The binder covers a mostly helical surface of its target, phosphoenolpyruvate--glycerone phosphotransferase from the Terrabacteria group. Methionine, valine and leucine side chains lie there alongside acidic residues and a loop near the end of the chain.

Target sequence: MSVALIIVSHSELLARGVVELAGQMTGSGVPLYAVGGTDDGLLGTSAPRISQAVQDALGQGHDALILLDLGSAAMNAALALEWLTPEQRARVQIADAPLVEGAVLAAVASLGDSPLAEVAQEAASARDMPKRLTDSA

Starting design, an 88-residue minibinder: SKLRRVKAFFIKLFEKALAIYRRNGDPDATIAKAYLKQLRKAKTLKQARRVVEAFFRFVQVTAPGNTEVVRLVAPYSSKRFIDEAFRE

Predicted structure:
């Protein structure tokens, strides 16, 4: 079972845009969830909406990796995990990664059916990903 | 086995693509390397096919930024070629 990616952002539009990009990189087969904004559709995060997406992914048999835009989302993500059973909680991790690059690398790893711990490690490696062009060899 | 032969062909193709990304100083080499890692780990034709198709989509999404890689993979990216290569 591929690891599901839970894309959490203060902005619904940003969460959906990241899902769109990661989906282009993998096609079908990697479950992607966009979770953005508050319950009222304003900028912010929602622990209930995060928990719902996580529980949906777990209920379909996927382990889940949560990715965050700003660090302030971490509190609501952690709160969402407190609502899980111990068995569910063991199948979820929160990535320590840049949102966009982490989601892409996580999706490529999930496409290959890598286990949750490895998908999380691939996401975290995005912290070292360059965007500066280097000299040609 | 067919899996071994098909993987060997596409691994060499991905390695050539990765070399082009690196030679050109293209930071997308990091993403290309991630696809190559997943192809090497593939245990079934279905898994290998998913990785190959996804890499070709990645090349298309990032075009025209690297036309040399686009030209490298073009002969092998058609649905007809992929269907034949991965037929069991």
């Amino acid at each position: 079972m591929s690891v599901a990616l839970i894309i959490v952002s203060h902005s619904e539009l940003l969460a959906r845009g990241v899902v769109e990009l990661a989906g282009q990189m993998t096609g079908s087969g990697v479950p992607l969830y966009a979770v953005g904004g508050t319950d009222d559709g304003l900028l912010g995060t929602s622990a209930p909406r995060i928990s719902q997406a996580v529980q949906d992914a777990l209920g379909q048999g996927h382990d889940a990796l949560i990715l965050l835009d700003l660090g302030s989302a971490a509190m609501n993500a952690a709160l969402a995990l407190e609502w899980l059973t111990p068995e569910q909680r063991a199948r979820v991790q929160i990535a320590d990664a840049p949102l966009v690059e982490g989601a892409v690398l996580a999706a490529v790893a999930s496409l290959g059916d890598s286990p949750l711990a490895e998908v999380a490690q691939e996401a975290a490696s995005a912290r070292d990903m360059p965007k500066r062009l280097t000299d040609s060899a | 086995s067919k899996l071994r032969r098909v993987k060997a062909f596409f691994i060499k193709l991905f390695e050539k693509a990765l070399a082009i990304y690196r030679r050109n100083g293209d930071p997308d080499a990091t993403i290309a390397k991630a696809y190559l890692k997943q192809l090497r780990k593939a245990k079934t034709l279905k898994q290998a096919r998913r990785v190959v198709e996804a890499f070709f989509r990645f090349v298309q999404v990032t075009a025209p930024g690297n036309t040399e890689v686009v030209r490298l993979v073009a002969p092998y990216s058609s649905k007809r070629f992929i269907d034949e290569a991965f037929r069991e």

All structures and binding outcomes here come from computation rather than experiment. Each trial alters the current lead, the best design so far, and is compared with it. Residues belong to the binder unless identified as the target's.

## Trial 1: Position 57

Does histidine in place of Arg57 damage binding to the target?

Prediction: It doesn't; binding is stable. On helix 3, arginine rests against target Gln24. Histidine keeps that contact and adds a hydrogen bond to the same residue, with no evident benefit. The starting design remains the current lead.

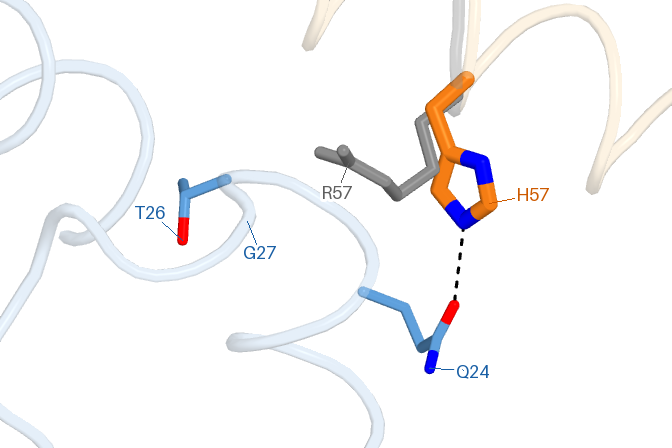
Histidine (orange) in place of Arg57 (gray), with target Gln24, Thr26 and Gly27 (blue). In every panel, a dashed line is a polar contact in that particular model; the text counts only contacts that most of the models share.

## Trial 2: Position 47

Is binding preserved with valine in place of Gln47?

Prediction: Preserved and improved. Glutamine on helix 3 hydrogen-bonds to target Asp113, whereas valine sits against target Gly112. Glycine has no side chain, so a compact nonpolar group may settle against the backbone there, at a lower cost in shedding water. Val47 is carried forward in the new lead.

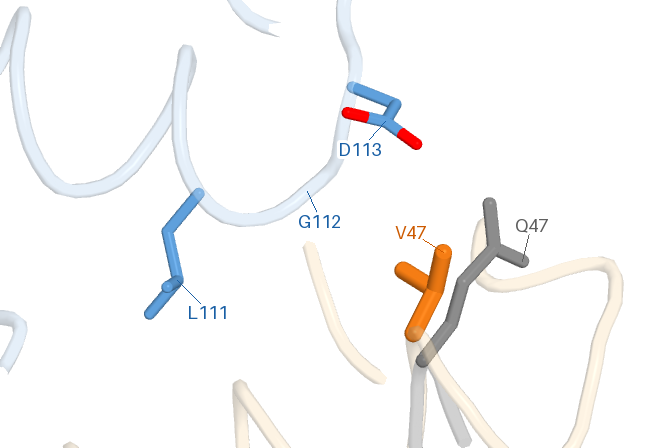
Valine in place of Gln47, with target Leu111, Gly112 and Asp113.

## Trial 3: Positions 47 and 51

Does the variant with glutamine in place of Val47 and isoleucine in place of Val51 bind more strongly?

Prediction: No, it appears comparable. Glutamine hydrogen-bonds to the target's Asp113 and Gly112 backbone. One turn along, Val51 lies against target Leu111, which isoleucine only grazes. Since valine alone outranks glutamine at 47, isoleucine may compensate, though its own contacts do not show how. Neither mutation is kept.

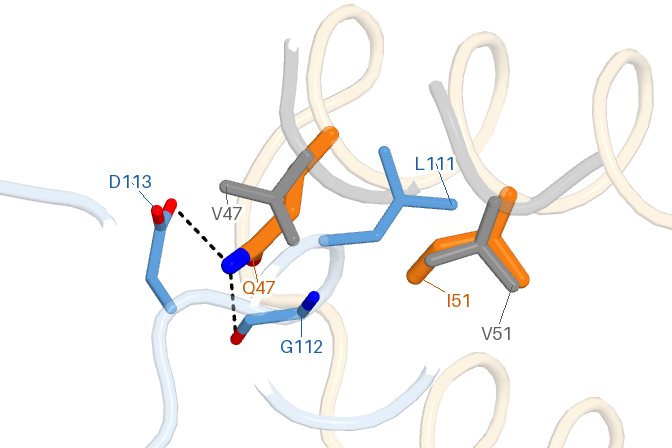
Glutamine in place of Val47 and isoleucine in place of Val51, with target Leu111, Gly112 and Asp113.

## Trial 4: Position 57

With Val47 present, what's the effect of histidine in place of Arg57?

Prediction: Neutral. Histidine again adds a hydrogen bond to the contact with target Gln24. That bond may merely replace one with water, and the lead keeps arginine.

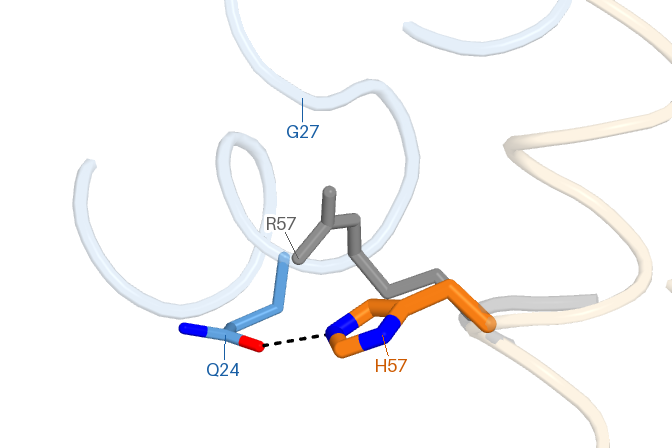
Histidine in place of Arg57, with target Gln24 and Gly27.

## Trial 5: Position 37

Does tyrosine in place of Lys37 harm binding?

Prediction: It doesn't; binding holds steady. Lysine on helix 2 forms a salt bridge with target Glu122, while tyrosine finds no lasting partner. This charge pair therefore seems dispensable, although it stays in the lead.

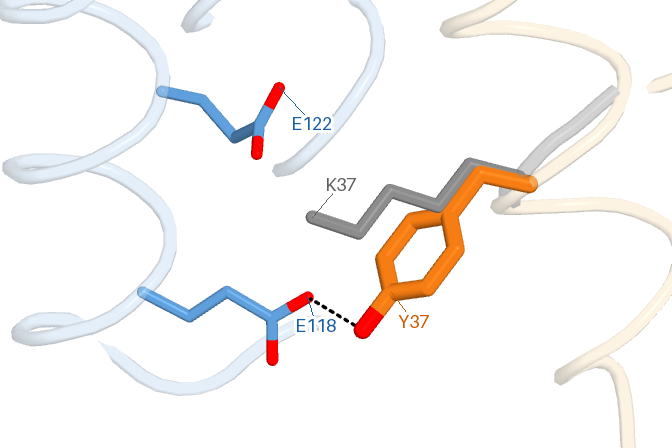
Tyrosine in place of Lys37, with target Glu118 and Glu122.

## Trial 6: Positions 35 and 38

Is binding preserved with valine in place of Tyr35 and tyrosine in place of Gln38?

Prediction: Yes, essentially preserved. On helix 2, Tyr35 hydrogen-bonds to the target's Met25 backbone and leans on its Val108; valine loses the bond and most of the contact. At 38, tyrosine trades glutamine's hydrogen bond to target Ser114 for bonds to target Glu118 and Glu122. Gains may offset losses, and the lead is unchanged.

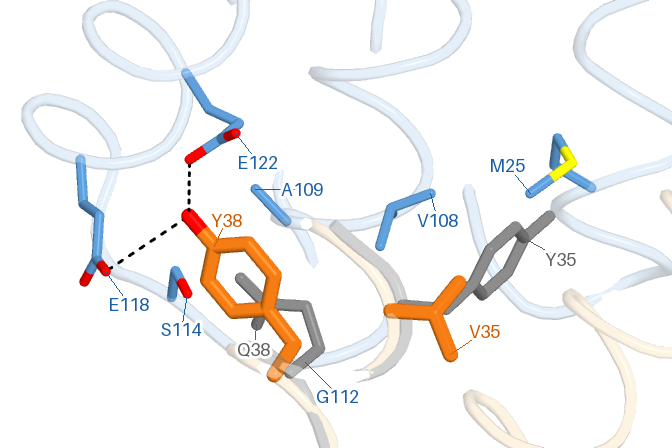
Valine in place of Tyr35 and tyrosine in place of Gln38, with target Met25, Val108, Ser114, Glu118 and Glu122.

## Trial 7: Positions 47 and 58

Does the variant with alanine in place of Val47 and valine in place of Phe58 bind more strongly?

Prediction: No, it appears to bind far more weakly. Alanine loses the contact with target Gly112. Val58 still meets target Met25, but without the aromatic face that often suits methionine. Thinner packing along helix 3 is a plausible cause, though neither mutation is tested alone. Both are dropped.

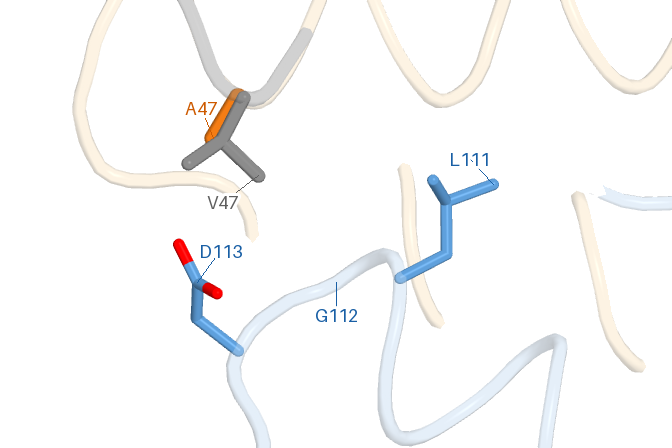
Alanine in place of Val47, with target Leu111, Gly112 and Asp113.

## Trial 8: Positions 30 and 34

What's the effect of tryptophan in place of Thr30 and phenylalanine in place of Ala34?

Prediction: Negative. On helix 2, Thr30 touches target Met129, and Ala34 skims target Leu105 and Val108. Tryptophan spreads across target Leu105, Ser125, Asp128, Met129 and Pro130, while phenylalanine meets target Leu105 and Glu122. Despite the broader contact, one or both rings may crowd the helix or shield acidic groups from water. The lead keeps its small residues.

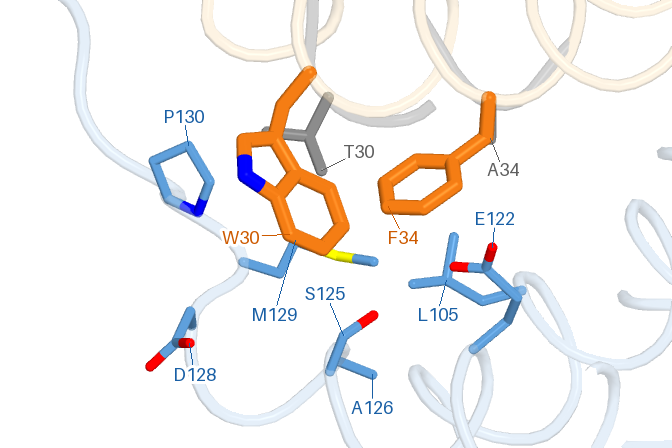
Tryptophan in place of Thr30 and phenylalanine in place of Ala34, with target Leu105, Glu122 and Met129.

## Trial 9: Position 25

Does tyrosine in place of Gly25 damage binding?

Prediction: It doesn't; binding is stable. This loop glycine makes a backbone-to-backbone hydrogen bond with target Thr134. Tyrosine instead lies against target Leu133, perhaps an even exchange of polar for nonpolar contact. Glycine stays.

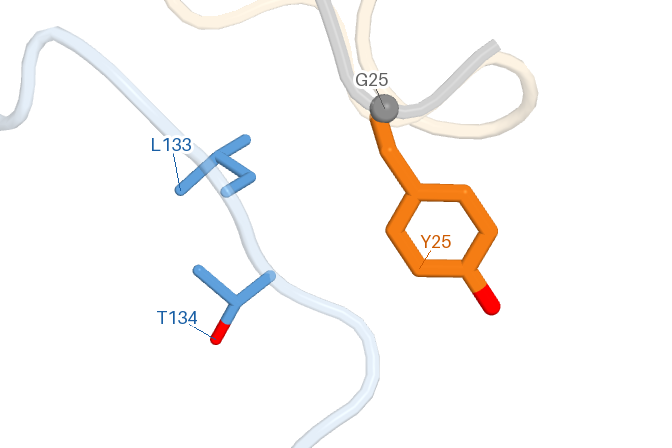
Tyrosine in place of Gly25, with target Leu133 and Thr134.

## Trial 10: Positions 23 and 26

Is binding preserved with alanine in place of both Arg23 and Asp26?

Prediction: Yes, essentially preserved. The backbone hydrogen bond from Arg23, on helix 1, to target Ser136 disappears, as does the faint touch of loop residue Asp26 on target Leu133. Gly25 also loses its bond to target Thr134, suggesting that this edge contributes little. The lead is unchanged.

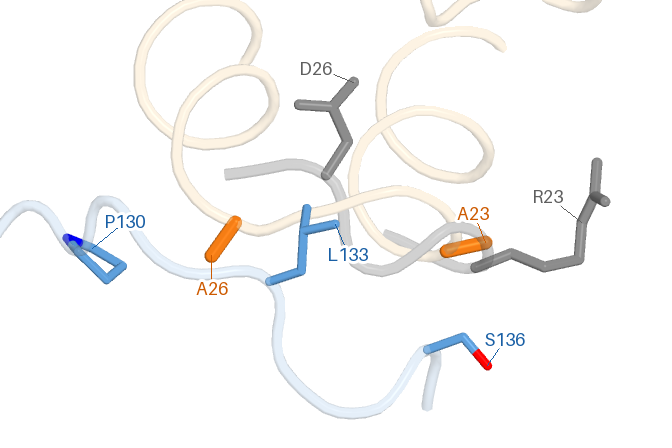
Alanine in place of Arg23 and Asp26, with target Pro130, Leu133 and Ser136.

## Trial 11: Position 47

Does the variant with lysine in place of Val47 bind more strongly?

Prediction: No, it appears to bind more weakly. Lysine gives up valine's contact with target Gly112 for a salt bridge to target Asp113, and Pro27 loses touch with target Lys131. A charge pair on a flexible side chain may be worth less here than compact packing. Valine stays.

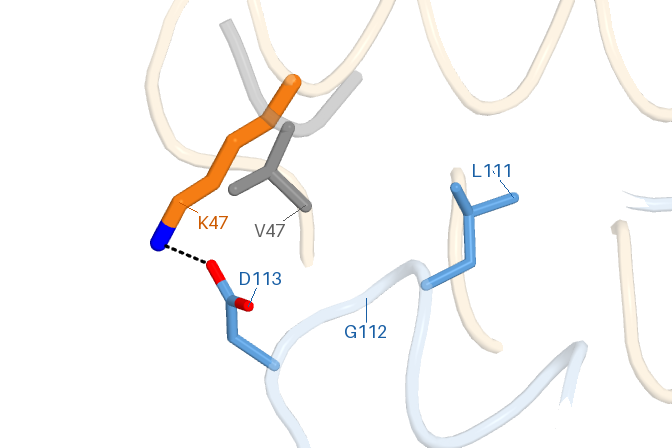
Lysine in place of Val47, with target Leu111, Gly112 and Asp113.

## Trial 12: Positions 23 and 24

What's the effect of asparagine in place of Arg23 and serine in place of Asn24?

Prediction: Neutral. Position 23 loses its backbone hydrogen bond to target Ser136, and position 24 only brushes target Thr134 and Ser136 either way. The end of helix 1 again looks peripheral, and neither mutation is kept.

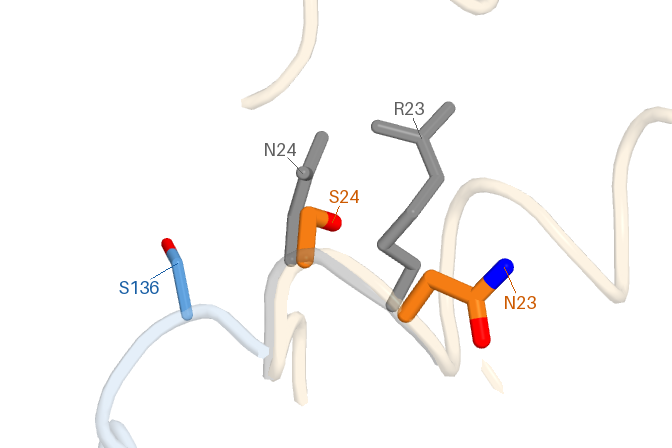
Asparagine in place of Arg23 and serine in place of Asn24, with target Ser136.

## Trial 13: Positions 38 and 54

Do valine in place of Gln38 and lysine in place of Ala54 damage binding?

Prediction: They do; binding suffers greatly. Valine retains contact with target Val108 and Gly112, but positions 38 and 41 both lose hydrogen bonds to target Ser114. On helix 3, Ala54 sits against target Thr26, and lysine extends to target Met25 and Leu111 as well. A charge among these nonpolar groups could be costly, as could valine's poor fit to helical geometry; the trial cannot separate them. Both are dropped.

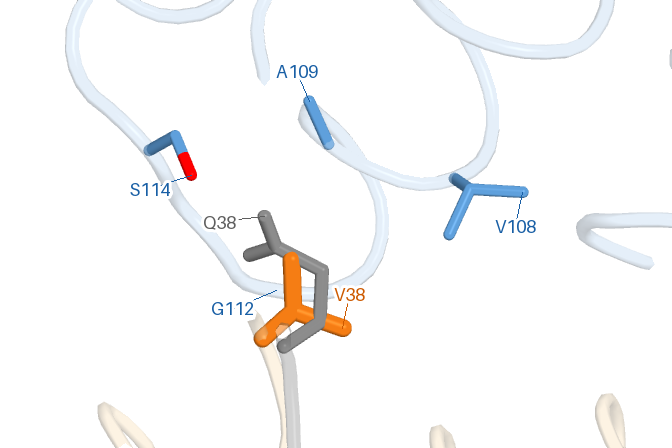
Valine in place of Gln38, with target Val108, Ala109, Gly112 and Ser114.

## Trial 14: Position 31

Is binding preserved with tyrosine in place of Ile31?

Prediction: Yes, essentially preserved. Both side chains reach from helix 2 to target Val104 and Met129, and tyrosine adds target Leu105. This nonpolar patch seems to accept either shape. Isoleucine stays.

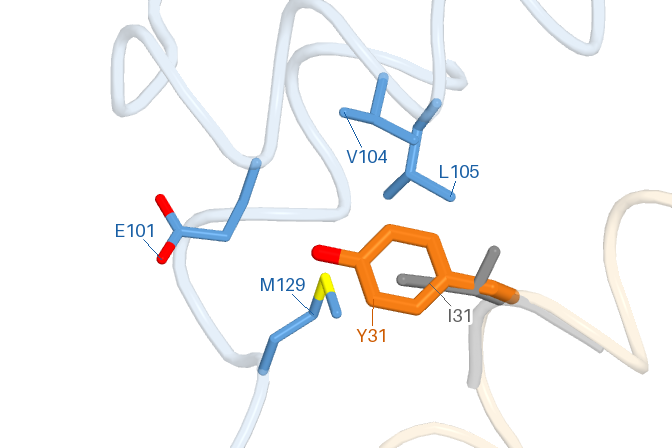
Tyrosine in place of Ile31, with target Val104, Leu105 and Met129.

## Trial 15: Position 23

Does the variant with tyrosine in place of Arg23 bind more strongly?

Prediction: No, it appears comparable. Both residues hydrogen-bond to target Ser136 through their backbone, so the side chain probably matters little. The lead is unchanged.

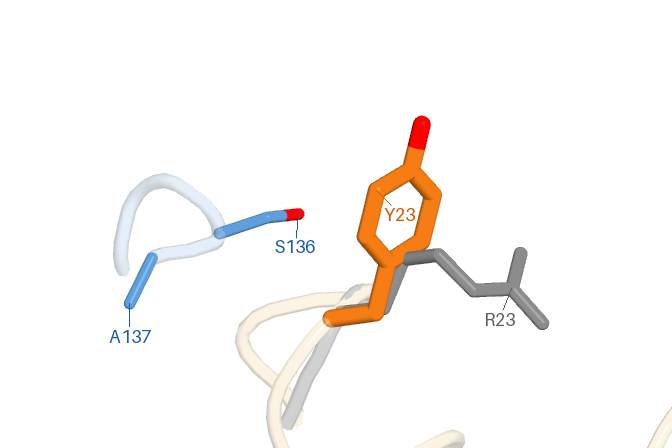
Tyrosine in place of Arg23, with target Ser136 and Ala137.

## Trial 16: Position 51

What's the effect of phenylalanine in place of Val51, in brief?

Prediction: Strongly negative. The ring keeps valine's contact with target Leu111 and adds target Gly112. Elsewhere, Pro27 parts from target Lys131 and Leu133, and Gln38 from target Ala109. These losses suggest that the extra bulk levers helix 2 out of position. Valine stays.

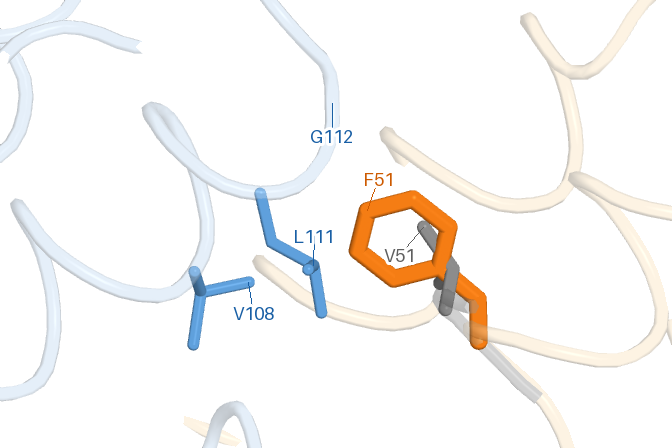
Phenylalanine in place of Val51, with target Val108, Leu111 and Gly112.

## Trial 17: Positions 24 and 56

Do threonine in place of Asn24 and leucine in place of Phe56 harm binding?

Prediction: They don't; binding is stable. Threonine, like asparagine, scarcely reaches target Ser136, and position 56 on helix 3 makes no persistent target contact with either side chain. The lead is unchanged.

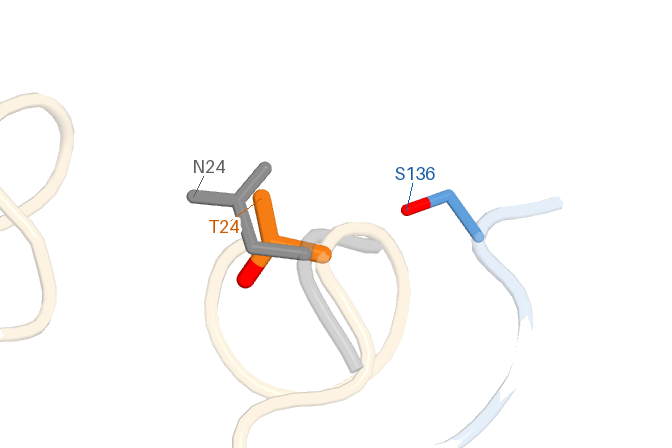
Threonine in place of Asn24, with target Ser136.

## Trial 18: Positions 38 and 62

Is binding preserved with alanine in place of Gln38 and isoleucine in place of Thr62?

Prediction: Preserved and greatly improved. Alanine keeps only the contact with target Val108, and the hydrogen bonds to target Ser114 go. On helix 3, Thr62 has no steady target partner, whereas isoleucine lies against target Gln24 and Met25. Ile31 and Tyr35 also gain packing against that methionine, and Ala34 against target Val108.

A smaller residue at 38 may let helix 2 settle while isoleucine extends a nonpolar cluster, but neither mutation can be credited alone. Both are carried forward in the new lead.

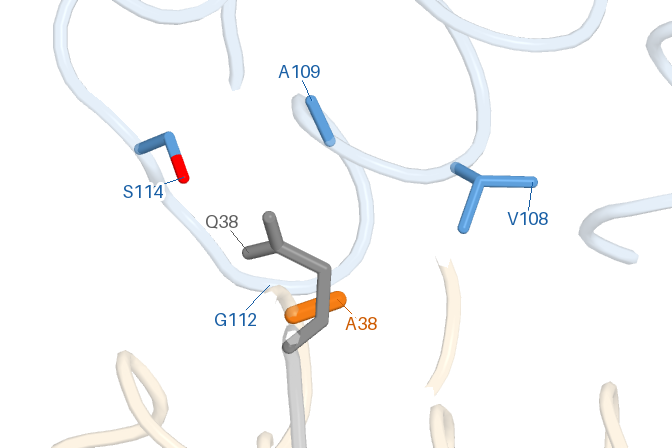
Alanine in place of Gln38, with target Val108, Ala109, Gly112 and Ser114.

## Trial 19: Positions 44 and 50

Does the variant with serine in place of Thr44 and lysine in place of Arg50 bind more strongly?

Prediction: No, it appears comparable. Loop position 44 has no lasting target contact either way. Arg50, on helix 3, hydrogen-bonds to the target's Ser2 and Leu111 backbone and forms a salt bridge with its Asp113. Lysine retains only arginine's packing against target Leu111, so those polar links seem dispensable. Neither mutation is kept.

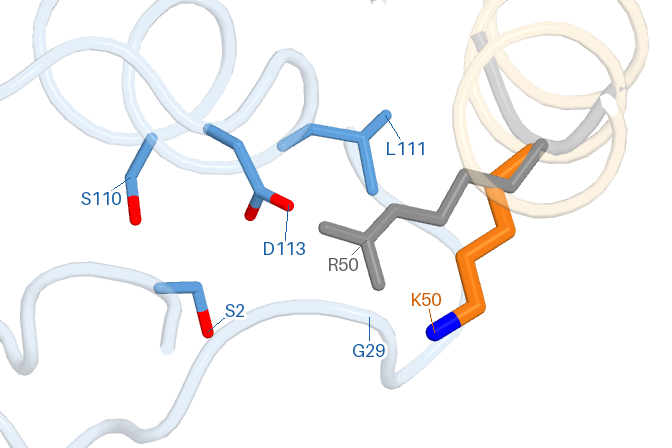
Lysine in place of Arg50, with target Ser2, Leu111 and Asp113.

## The design and its target

The best design overall comes from trial 18 and is predicted to bind far better than the start. It carries alanine in place of Gln38, valine in place of Gln47 and isoleucine in place of Thr62.

Final sequence: SKLRRVKAFFIKLFEKALAIYRRNGDPDATIAKAYLKALRKAKTLKVARRVVEAFFRFVQVIAPGNTEVVRLVAPYSSKRFIDEAFRE

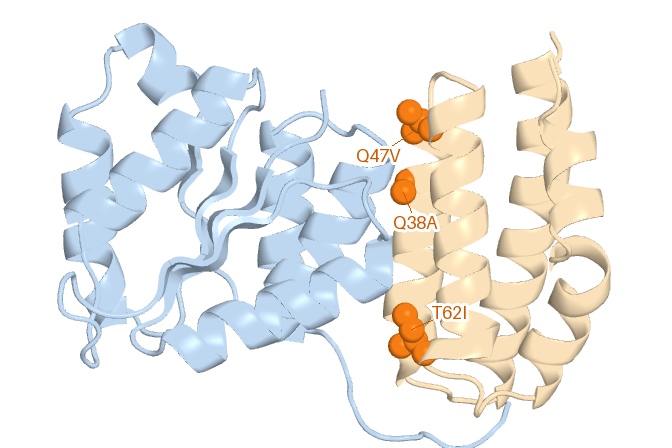
The whole final complex, with the target pale blue, the binder pale orange and side chains that differ from the start as orange spheres.

The predictions favor close nonpolar packing by helices 2 and 3. Sizeable hydrophobic or aromatic side chains at 31, 35, 58 and 62 surround target Met25. Alanines at 34 and 38 face target Val108, although the benefit of Ala38 is seen only together with Ile62. Compact valines at 47 and 51 suit target Gly112 and Leu111. Positions 23 to 26 and the polar contacts at 37, 50 and 57 appear tolerant of change.

The predictions disfavor phenylalanine at 51 and lysine at 47. They also argue against three pairings: large rings at 30 and 34, smaller side chains at 47 and 58, and valine at 38 with lysine at 54. On this modelled surface, a well-fitted nonpolar side chain is a better prospect than an extra hydrogen bond or salt bridge.